# Editing an antibody against a YCII-related domain-containing protein

The target, a YCII-related domain-containing protein: MRRDTKRSIMSRFLVLYRSAVSAAEQMATADPESGAESMKAWMDWAARAGDAIVELGSPTQSVAGGEPGSFIGGYSIMQADDLAGVTAALAEHPHRGWGGTIEILEMLEIPGM

The starting Fv, with heavy (HC) and light (LC) chains each numbered sequentially: VH: QVQLQESGPGLVKPSETLSLTCTVSGFSRSGYVSHWVRQAPGKGLEWLGVIYGSGTTLYNTPFTSRLTISVDTSKNQFSLKLSSVTAADTAVYYCARNSFDFNYHWGQGTLVTVSS VL: EIVLTQSPDFQSVTPKEKVTITCRASQSVLDDLHWYQQKPDQSPKLLIKHASTLVSGIPSRFSGSGSGTDFTLTINSLEAEDAATYYCQQIESLHPTFGQGTKLEIK

Predicted structure:
Amino acid sequence: MRRDTKRSIMSRFLVLYRSAVSAAEQMATADPESGAESMKAWMDWAARAGDAIVELGSPTQSVAGGEPGSFIGGYSIMQADDLAGVTAALAEHPHRGWGGTIEILEMLEIPGM
Amino acid sequence: QVQLQESGPGLVKPSETLSLTCTVSGFSRSGYVSHWVRQAPGKGLEWLGVIYGSGTTLYNTPFTSRLTISVDTSKNQFSLKLSSVTAADTAVYYCARNSFDFNYHWGQGTLVTVSS
Amino acid sequence: EIVLTQSPDFQSVTPKEKVTITCRASQSVLDDLHWYQQKPDQSPKLLIKHASTLVSGIPSRFSGSGSGTDFTLTINSLEAEDAATYYCQQIESLHPTFGQGTKLEIK
Repeated sequence: MRRDTKRSIMSRFLVLYRSAVSAAEQMATADPESGAESMKAWMDWAARAGDAIVELGSPTQSVAGGEPGSFIGGYSIMQADDLAGVTAALAEHPHRGWGGTIEILEMLEIPGM
Repeated sequence: QVQLQESGPGLVKPSETLSLTCTVSGFSRSGYVSHWVRQAPGKGLEWLGVIYGSGTTLYNTPFTSRLTISVDTSKNQFSLKLSSVTAADTAVYYCARNSFDFNYHWGQGTLVTVSS
Repeated sequence: EIVLTQSPDFQSVTPKEKVTITCRASQSVLDDLHWYQQKPDQSPKLLIKHASTLVSGIPSRFSGSGSGTDFTLTINSLEAEDAATYYCQQIESLHPTFGQGTKLEIK
């Protein structure tokens, strides 16, 4: 019986914060009040998500190989039992409030590693 | 508290440019994203486009050749221009702005009629 | 483009009954789906965000459920003031879209 397999093994997820506006462009055009409000919103989210966050991440800027008009502006590494768990942990995430979207990738185990 | 109000002519002649302005009161942040949505009489809601604080715009595909959205931060305003209008563009036009808590702030809407 | 198809288009309902409205997406939108209420001559009003989160100030008789492609808005005990048109909206993509609407009328 595999009653607790999901509860014993947490999956890891690469969470990509996508936007039509690059992170560098957002940072260059944000006023200090908007920047402070964004920082507070991210910290409040991080507190709510708690242990679901393995790595909070950082802003990113494409320097090669990206797709125009759909930038990856940042990432997080998260853990949950399944997609429903990570989706719940991303509830009301501030990135969507700035008009961004969130892509969730499951980090697969490599056999023998 | 943020409030949005649409303004502009209620009647536009075919082939001319429909021009609307949304005035935002209580504006405290440049990072909000601002939308235009319309609703033809008796029809559903149709998203037209968005402008980000950076000035970057995204337009719904059917409107990419006719639609311009712009922002004037010094006046707390953003605007819509839709060129080459026909009777099919008759609608109530709404401006809207979303915030971090996902409370979308909608204007009360303004009817624009395209008629000779 | 992500197409949202609501069902039914129209429903005549009796007060105190339970009403269910569905929204189906042409591809997965995870839980990035909102529900709006629009009364005649008014702006849309957000009821449910992210599929199931009730917006502050909205009566608890409203609830939402679903994820992926199939979503449901439920009104557990309909009141006369709930006569309105209801729309789902997805925000999973950079180009949000709305369902065609569901009109509820009171018998």

All structures and outcomes here come from comparing computer predictions, not from measurement.

## Step 1: HC p.Ser28Asp/p.Asn98Tyr/p.Phe102Tyr

Problem: HC Ser28 has no steady contact, HC Asn98 hydrogen-bonds to the backbone of target Gly97, and HC Phe102 lies against target Glu92, Arg96 and Gly97. What do an aspartate and two tyrosines do?

Solution: They are predicted to weaken binding, so the starting design remains the parent sequence. No reliable pose emerges; perhaps tyrosine cannot reproduce asparagine's short-range bond.

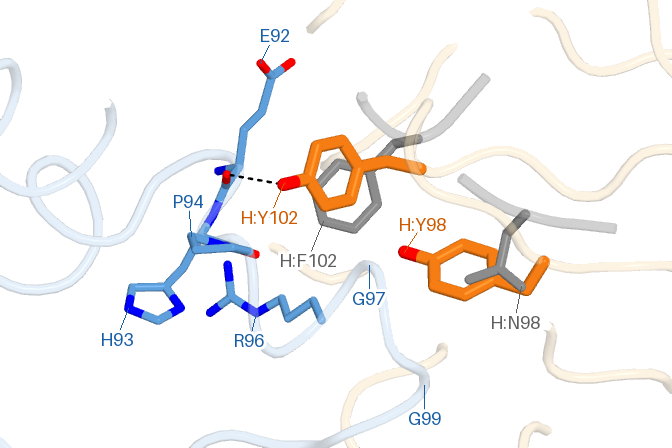
HC p.Asn98Tyr/p.Phe102Tyr near target Glu92, Arg96 and Gly97, with old side chains gray, new ones orange and target residues blue. Only one of the repeated predictions is pictured each time, with dashes for its possible hydrogen bonds; the text goes by what most predictions agree on, which may be fewer bonds.

## Step 2: HC p.Phe100Gly/p.Phe102Thr / LC p.Glu92Gln

Problem: In CDR-H3, HC Phe100 covers target Glu37, Ser38, Pro94 and Trp98, while HC Phe102 meets target Glu92, Arg96 and Gly97. LC Glu92 grazes target Thr101 and Ile102. What follows from removing both rings and that LC charge?

Solution: The variant is far superior by the score and becomes the parent sequence. HC Gly100 forms a backbone-to-backbone hydrogen bond with target Gly97, HC Thr102 rests on target Arg96, and LC Gln92 bonds to the backbone of target Ile102. LC His50 loses contact with target Glu92. A slimmer loop may let the backbones meet, though no edit can be credited alone.

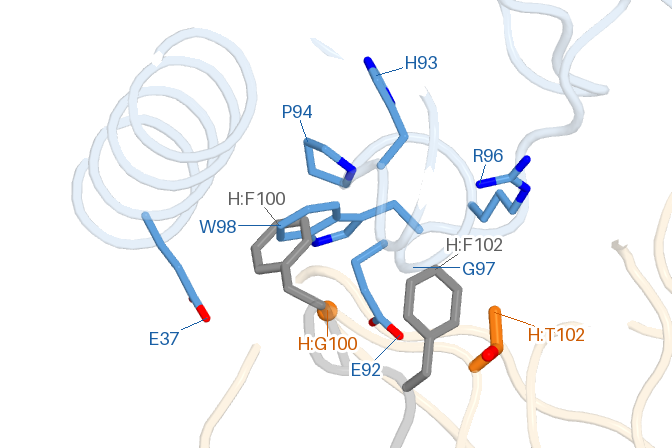
HC p.Phe100Gly/p.Phe102Thr beside target Glu37, Arg96, Gly97 and Trp98.

## Step 3: HC p.Ser30Asn/p.Ser99Arg / LC p.Lys49Leu

Problem: HC Ser30 hydrogen-bonds to target Asp31, HC Ser99 brushes target Gly97 and Trp98, and framework LC Lys49 forms a salt bridge with target Glu92. How do asparagine, arginine and leucine compare?

Solution: They are inferior by the score and are dropped. HC Arg99 pairs with target Glu37, but HC Arg29 loses that same partner. HC Asn30 touches target Asp31 without bonding, LC Leu49 has no steady contact, and HC Tyr52 loses its bond to target Gly99. A new bond from LC Thr53 to target Glu92 apparently cannot compensate.

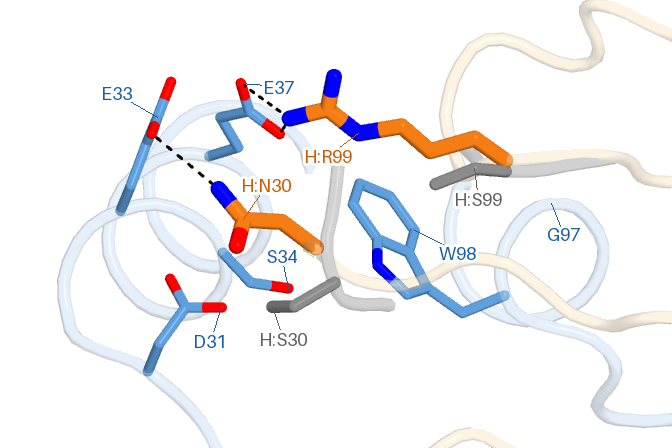
HC p.Ser30Asn/p.Ser99Arg with target Asp31, Glu37 and Trp98.

## Step 4: HC p.Arg29Val/p.Leu58Met / LC p.Asp32Arg

Problem: Salt bridges join HC Arg29 to target Glu37 and LC Asp32 to target Arg96, while HC Leu58 touches target Ala20. What if one charge goes, the other reverses, and leucine becomes methionine?

Solution: Predicted binding weakens greatly, and the parent sequence stays. The antibody cannot be placed with confidence. Plausibly both bridges fail, and LC Arg32 repels target Arg96.

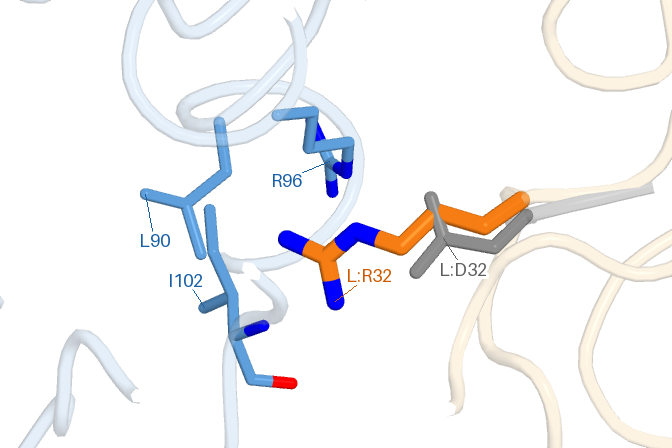
LC p.Asp32Arg overlaid on the parent's pose, near target Leu90, Arg96 and Ile102.

## Step 5: HC p.Arg29Phe / LC p.Leu30Lys/p.Asp32Trp

Problem: The same bridging residues become aromatic, and LC Leu30, which contacts target Leu83 and Ile104, becomes lysine. How does the design respond?

Solution: It is far inferior by the score and is discarded, with no dependable pose. Rings can stack on arginine but cannot form salt bridges, and lysine probably suits a hydrophobic patch poorly.

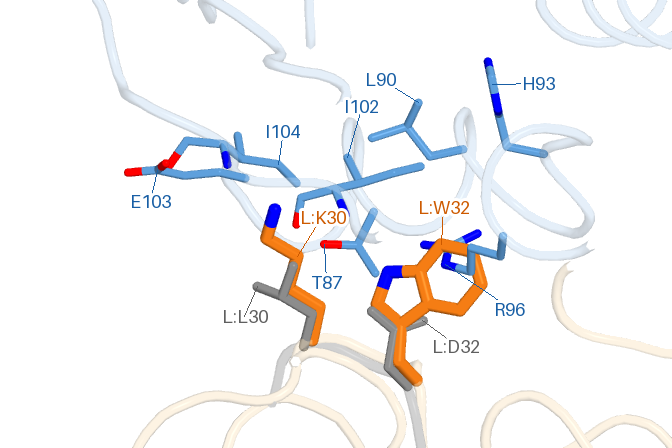
LC p.Leu30Lys/p.Asp32Trp overlaid on the parent's pose, near target Arg96 and Ile104.

## Step 6: HC p.Ser99Asp/p.Asp101Glu

Problem: HC Ser99 skims target Gly97 and Trp98, and HC Asp101 only just reaches that glycine. What do an added acid and a longer one change?

Solution: The score is essentially unchanged, and the parent sequence is retained. HC Asp99 has no steady partner and HC Glu101 still grazes target Gly97, suggesting that neither side chain contributes much directly.

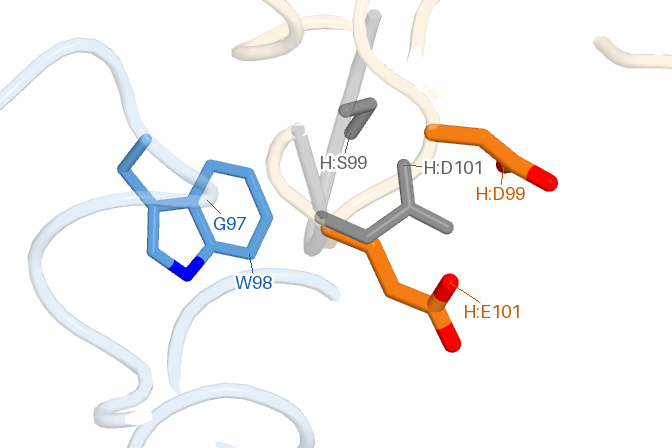
HC p.Ser99Asp/p.Asp101Glu beside target Gly97 and Trp98.

## Step 7: HC p.Tyr52Phe/p.Asp101Arg

Problem: HC Tyr52, in CDR-H2, sits against target Ala20, Val21 and Gly99 and bonds to that glycine's backbone. What happens if it loses its hydroxyl while HC Asp101, grazing target Gly97, turns positive?

Solution: The pair is predicted to weaken binding sharply and is not kept. Without a trustworthy pose, either the missing hydroxyl or the charge reversal could be responsible.

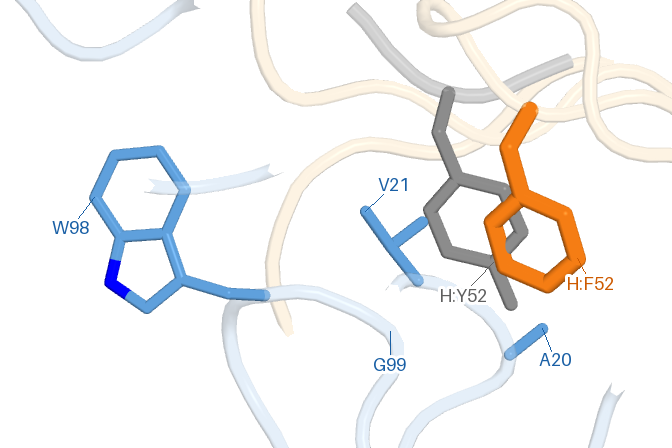
HC p.Tyr52Phe with target Ala20, Val21 and Gly99.

## Step 8: HC p.Val33Trp/p.Thr56Ser / LC p.Lys49Gly

Problem: HC Val33 contacts target Trp98 and Gly99, HC Thr56 contacts target Ala20 and Val21, and LC Lys49 pairs with target Glu92. What comes of enlarging the first and shrinking the others?

Solution: By the score, the result is far inferior, and it is set aside. Its placement is uncertain. Tryptophan may crowd the interface, while the smaller residues may give up packing and a salt bridge.

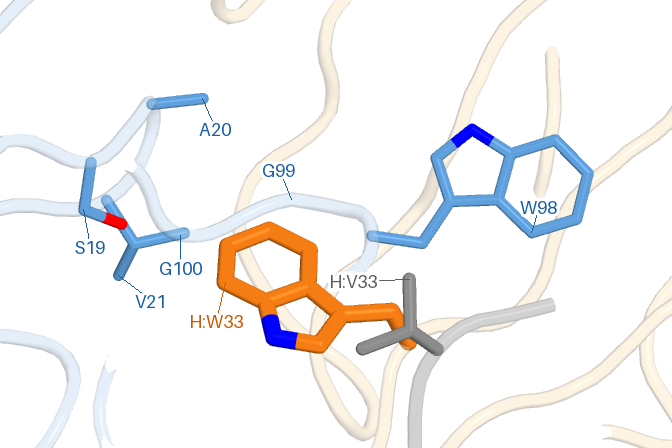
HC p.Val33Trp near target Ala20, Trp98 and Gly99.

## Step 9: HC p.Tyr52Val/p.Thr56Phe

Problem: HC Tyr52 and Thr56 share target Ala20 and Val21, and the tyrosine also bonds to target Gly99. What if the aromatic ring moves from position 52 to 56?

Solution: Much weaker binding is predicted, so the parent sequence stands. No convincing pose forms. Valine lacks tyrosine's reach and hydroxyl, which a ring elsewhere probably cannot replace.

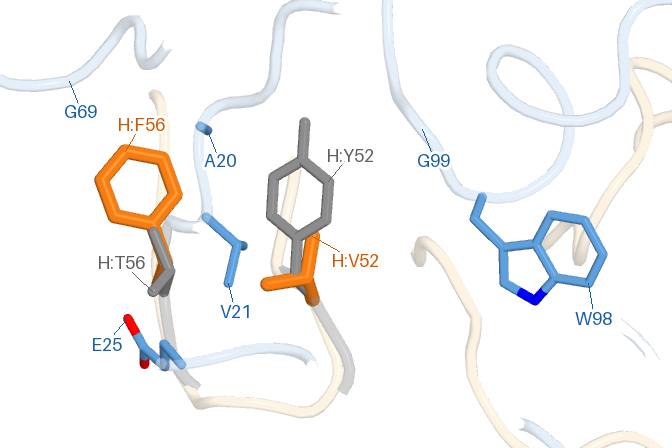
HC p.Tyr52Val/p.Thr56Phe overlaid on the parent's pose, near target Ala20, Val21 and Gly99.

## Step 10: HC p.Tyr52Val/p.Asn98His

Problem: HC Tyr52 and Asn98 bond to the target backbone at Gly99 and Gly97, respectively. How do valine and histidine fare?

Solution: They are far inferior by the score and are left behind. The pose is unresolved, but disturbing both bonds to one stretch of backbone is a plausible cause.

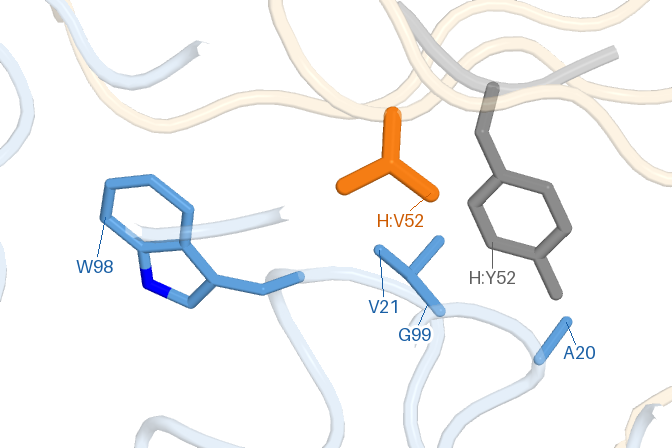
HC p.Tyr52Val beside target Val21, Trp98 and Gly99.

## Step 11: HC p.Ser99Asn/p.Gly100Phe/p.Thr102Phe

Problem: HC Ser99 brushes target Gly97 and Trp98, HC Gly100 bonds to that glycine, and HC Thr102 touches target Arg96. What happens when both phenylalanines return alongside an asparagine?

Solution: Binding is predicted to weaken, and the edits are dropped. HC Asn99 stays marginal. The rings regain packing on target Glu37, Ser38 and Arg96 through Trp98, but the backbone bond from HC position 100 disappears. Since LC Gln92 remains, this suggests that slimming CDR-H3 matters in step 2.

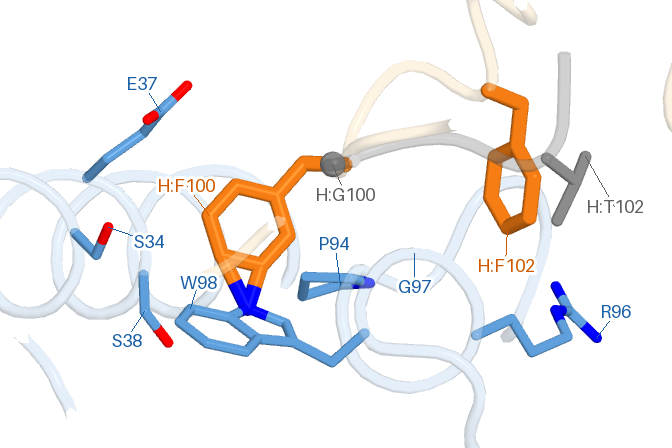
HC p.Gly100Phe/p.Thr102Phe with target Glu37, Arg96 and Trp98.

## Step 12: HC p.Gly100Leu / LC p.Ser93Gly

Problem: HC Gly100 bonds to target Gly97, and LC Ser93 lightly touches target Thr101. What do leucine and glycine bring?

Solution: This variant is inferior by the score and is not adopted. HC Leu100 contacts target Glu37 and Trp98 but lacks the backbone bond. HC Ser28 and Tyr32 gain hydrogen bonds, while HC Arg29 loses its salt bridge. As with phenylalanine, bulk at HC position 100 seems to cost more than it adds.

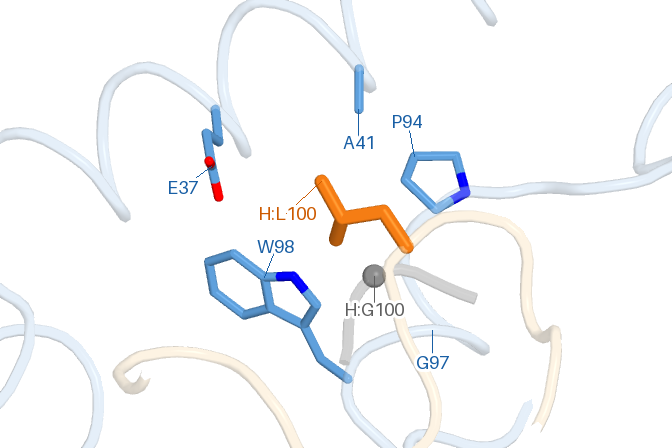
HC p.Gly100Leu near target Glu37, Gly97 and Trp98.

## Step 13: HC p.Ser30Thr / LC p.Ser93Tyr

Problem: HC Ser30, in CDR-H1, hydrogen-bonds to target Asp31, and LC Ser93 grazes target Thr101. What is the effect of adding a methyl group to one and a phenol ring to the other?

Solution: The edits are predicted to strengthen binding, and both enter the parent sequence. HC Thr30 bonds to the side chain of target Asp31 and the backbone of target Thr29 and Asp31. HC Arg29 and Gly31 also engage that aspartate, whereas LC Tyr93 remains peripheral. Threonine's branch may steady the loop while preserving its hydroxyl, though this edit is not tested alone.

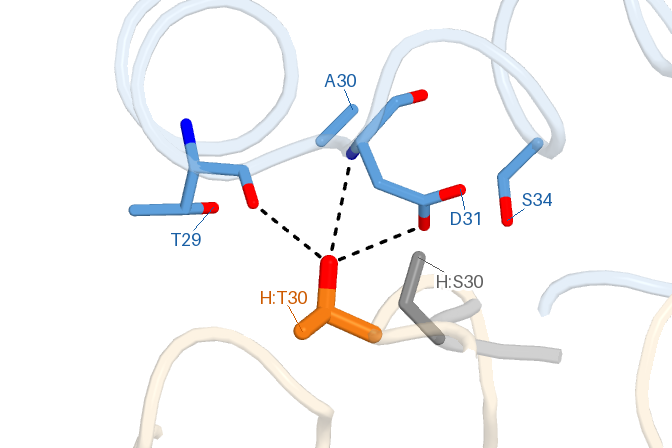
HC p.Ser30Thr beside target Thr29, Ala30 and Asp31.

## Step 14: HC p.Val33Ile/p.Tyr52Arg / LC p.Asp32Tyr

Problem: HC Val33 touches target Trp98, HC Tyr52 engages target Ala20, Val21 and Gly99, and LC Asp32 pairs with target Arg96. How do isoleucine, arginine and tyrosine perform?

Solution: The combination is far inferior by the score and goes no further. No credible pose results, possibly because the HC ring and LC salt bridge are removed together.

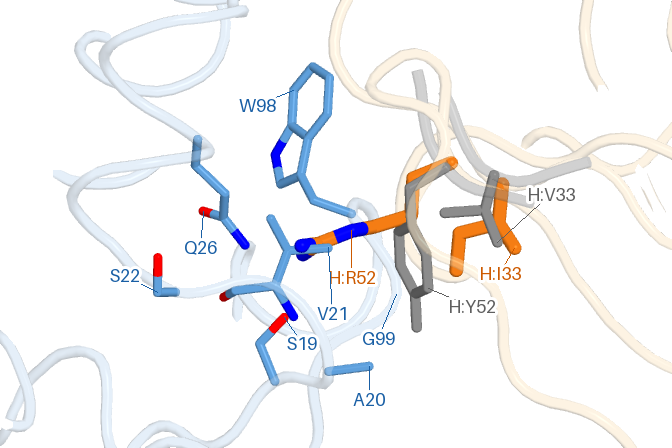
HC p.Val33Ile/p.Tyr52Arg overlaid on the parent's pose, near target Val21, Trp98 and Gly99.

## Step 15: HC p.Thr30Ser / LC p.Leu94Val

Problem: HC Thr30 bonds to target Thr29 and Asp31, and LC Leu94 rests against target Ser19 and Thr101. What if each loses a carbon?

Solution: Predicted binding weakens markedly, so neither edit is kept. HC Ser30 now only skims the target, and its neighbours release target Asp31. LC Val94 loses target Ser19, and LC Leu30 loses target Leu83. The loss exceeds the gain in step 13, suggesting that the shorter LC side chain also matters.

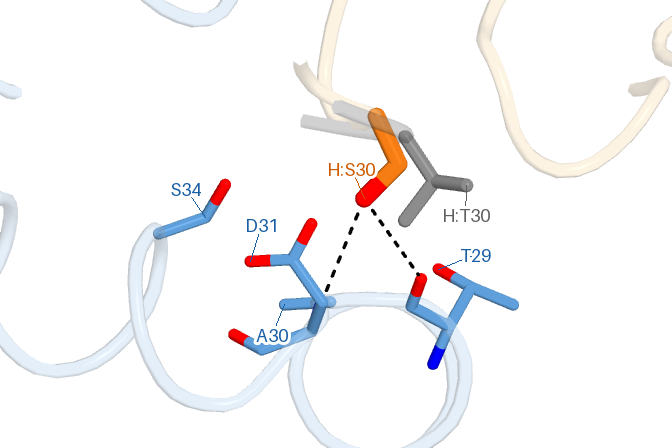
HC p.Thr30Ser with target Thr29, Asp31 and Ser34.

## Step 16: HC p.Thr56His / LC p.Gln92Asn/p.Tyr93Asn

Problem: HC Thr56 contacts target Ala20 and Val21 and now bonds to target Glu25. LC Gln92 bonds to the backbone of target Ile102, and LC Tyr93 brushes target Thr101. What do histidine and two asparagines offer?

Solution: The parent sequence is far superior by the score and stays. HC His56 keeps the packing without the bond, LC Asn92 loses its backbone bond, and LC Asn93 remains marginal. HC Thr30 and Gly31 also lose bonds, despite new contacts from HC Tyr32 and LC Leu94. Polar groups apparently need suitable reach and geometry.

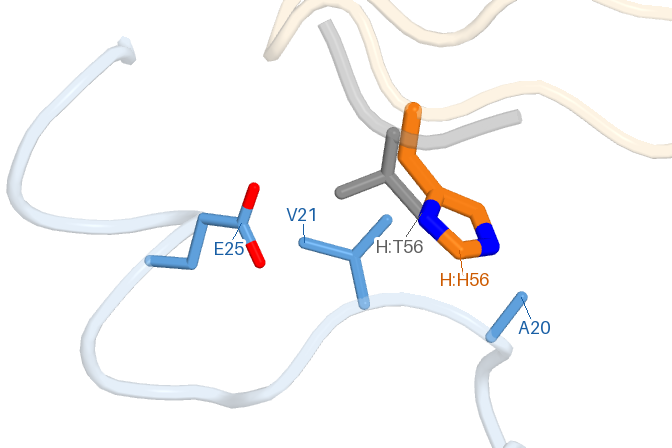
HC p.Thr56His near target Ala20, Val21 and Glu25.

## Step 17: HC p.Ser54Asp / LC p.Asp31Tyr

Problem: HC Ser54 lies against target Glu25 and Thr29, and LC Asp31 against target Thr87. What follows when the first becomes acidic and the second aromatic?

Solution: The edits are predicted to weaken binding greatly and are rejected. HC Asp54 adds contact with target Val21 but puts negative charge beside target Glu25, and HC Gly31 loses its bond to target Asp31. LC Tyr31 still touches target Thr87, making repulsion the likelier explanation.

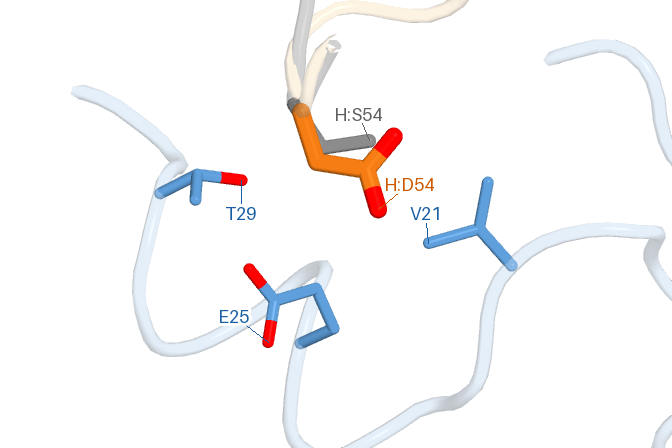
HC p.Ser54Asp beside target Val21, Glu25 and Thr29.

## What this target wants from a binder

The best design carries HC p.Ser30Thr/p.Phe100Gly/p.Phe102Thr and LC p.Glu92Gln/p.Ser93Tyr, from steps 2 and 13. It is far superior to the start by the score, although its interface is predicted with only moderate confidence.

Its sequence: VH: QVQLQESGPGLVKPSETLSLTCTVSGFSRTGYVSHWVRQAPGKGLEWLGVIYGSGTTLYNTPFTSRLTISVDTSKNQFSLKLSSVTAADTAVYYCARNSGDTNYHWGQGTLVTVSS VL: EIVLTQSPDFQSVTPKEKVTITCRASQSVLDDLHWYQQKPDQSPKLLIKHASTLVSGIPSRFSGSGSGTDFTLTINSLEAEDAATYYCQQIQYLHPTFGQGTKLEIK

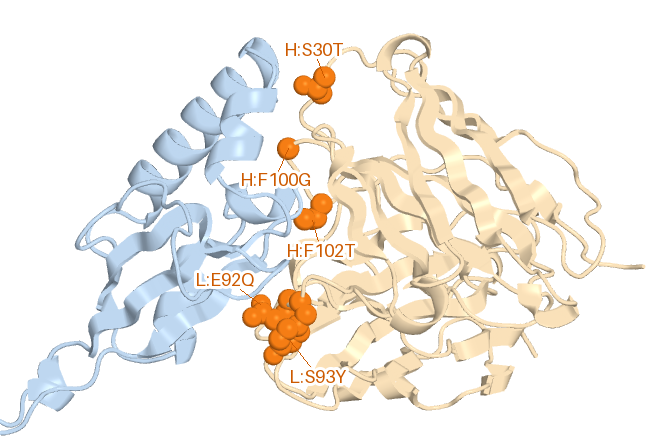
The final complex, with the target pale blue, the binder pale orange and side chains that differ from the start as orange spheres.

The predictions favor hydrogen bonds to the target's backbone. Threonine at HC 30 serves target Thr29 and Asp31, tyrosine at HC 52 serves target Gly99, and asparagine at HC 98 and glycine at HC 100 share target Gly97. Glutamine at LC 92 has the length to reach target Ile102.

Around these bonds, they favor complementary charges, with HC Arg29 facing target Glu37 and LC Asp32 facing target Arg96. Compact side chains suit HC 33, 54, 56 and 102, and leucines at LC 30 and 94 supply packing.

They disfavor bulk at HC 100, an acid beside target Glu25, and the loss of HC Tyr52 or either of those salt bridges. Because every step combines edits, each preference for a single position remains an inference.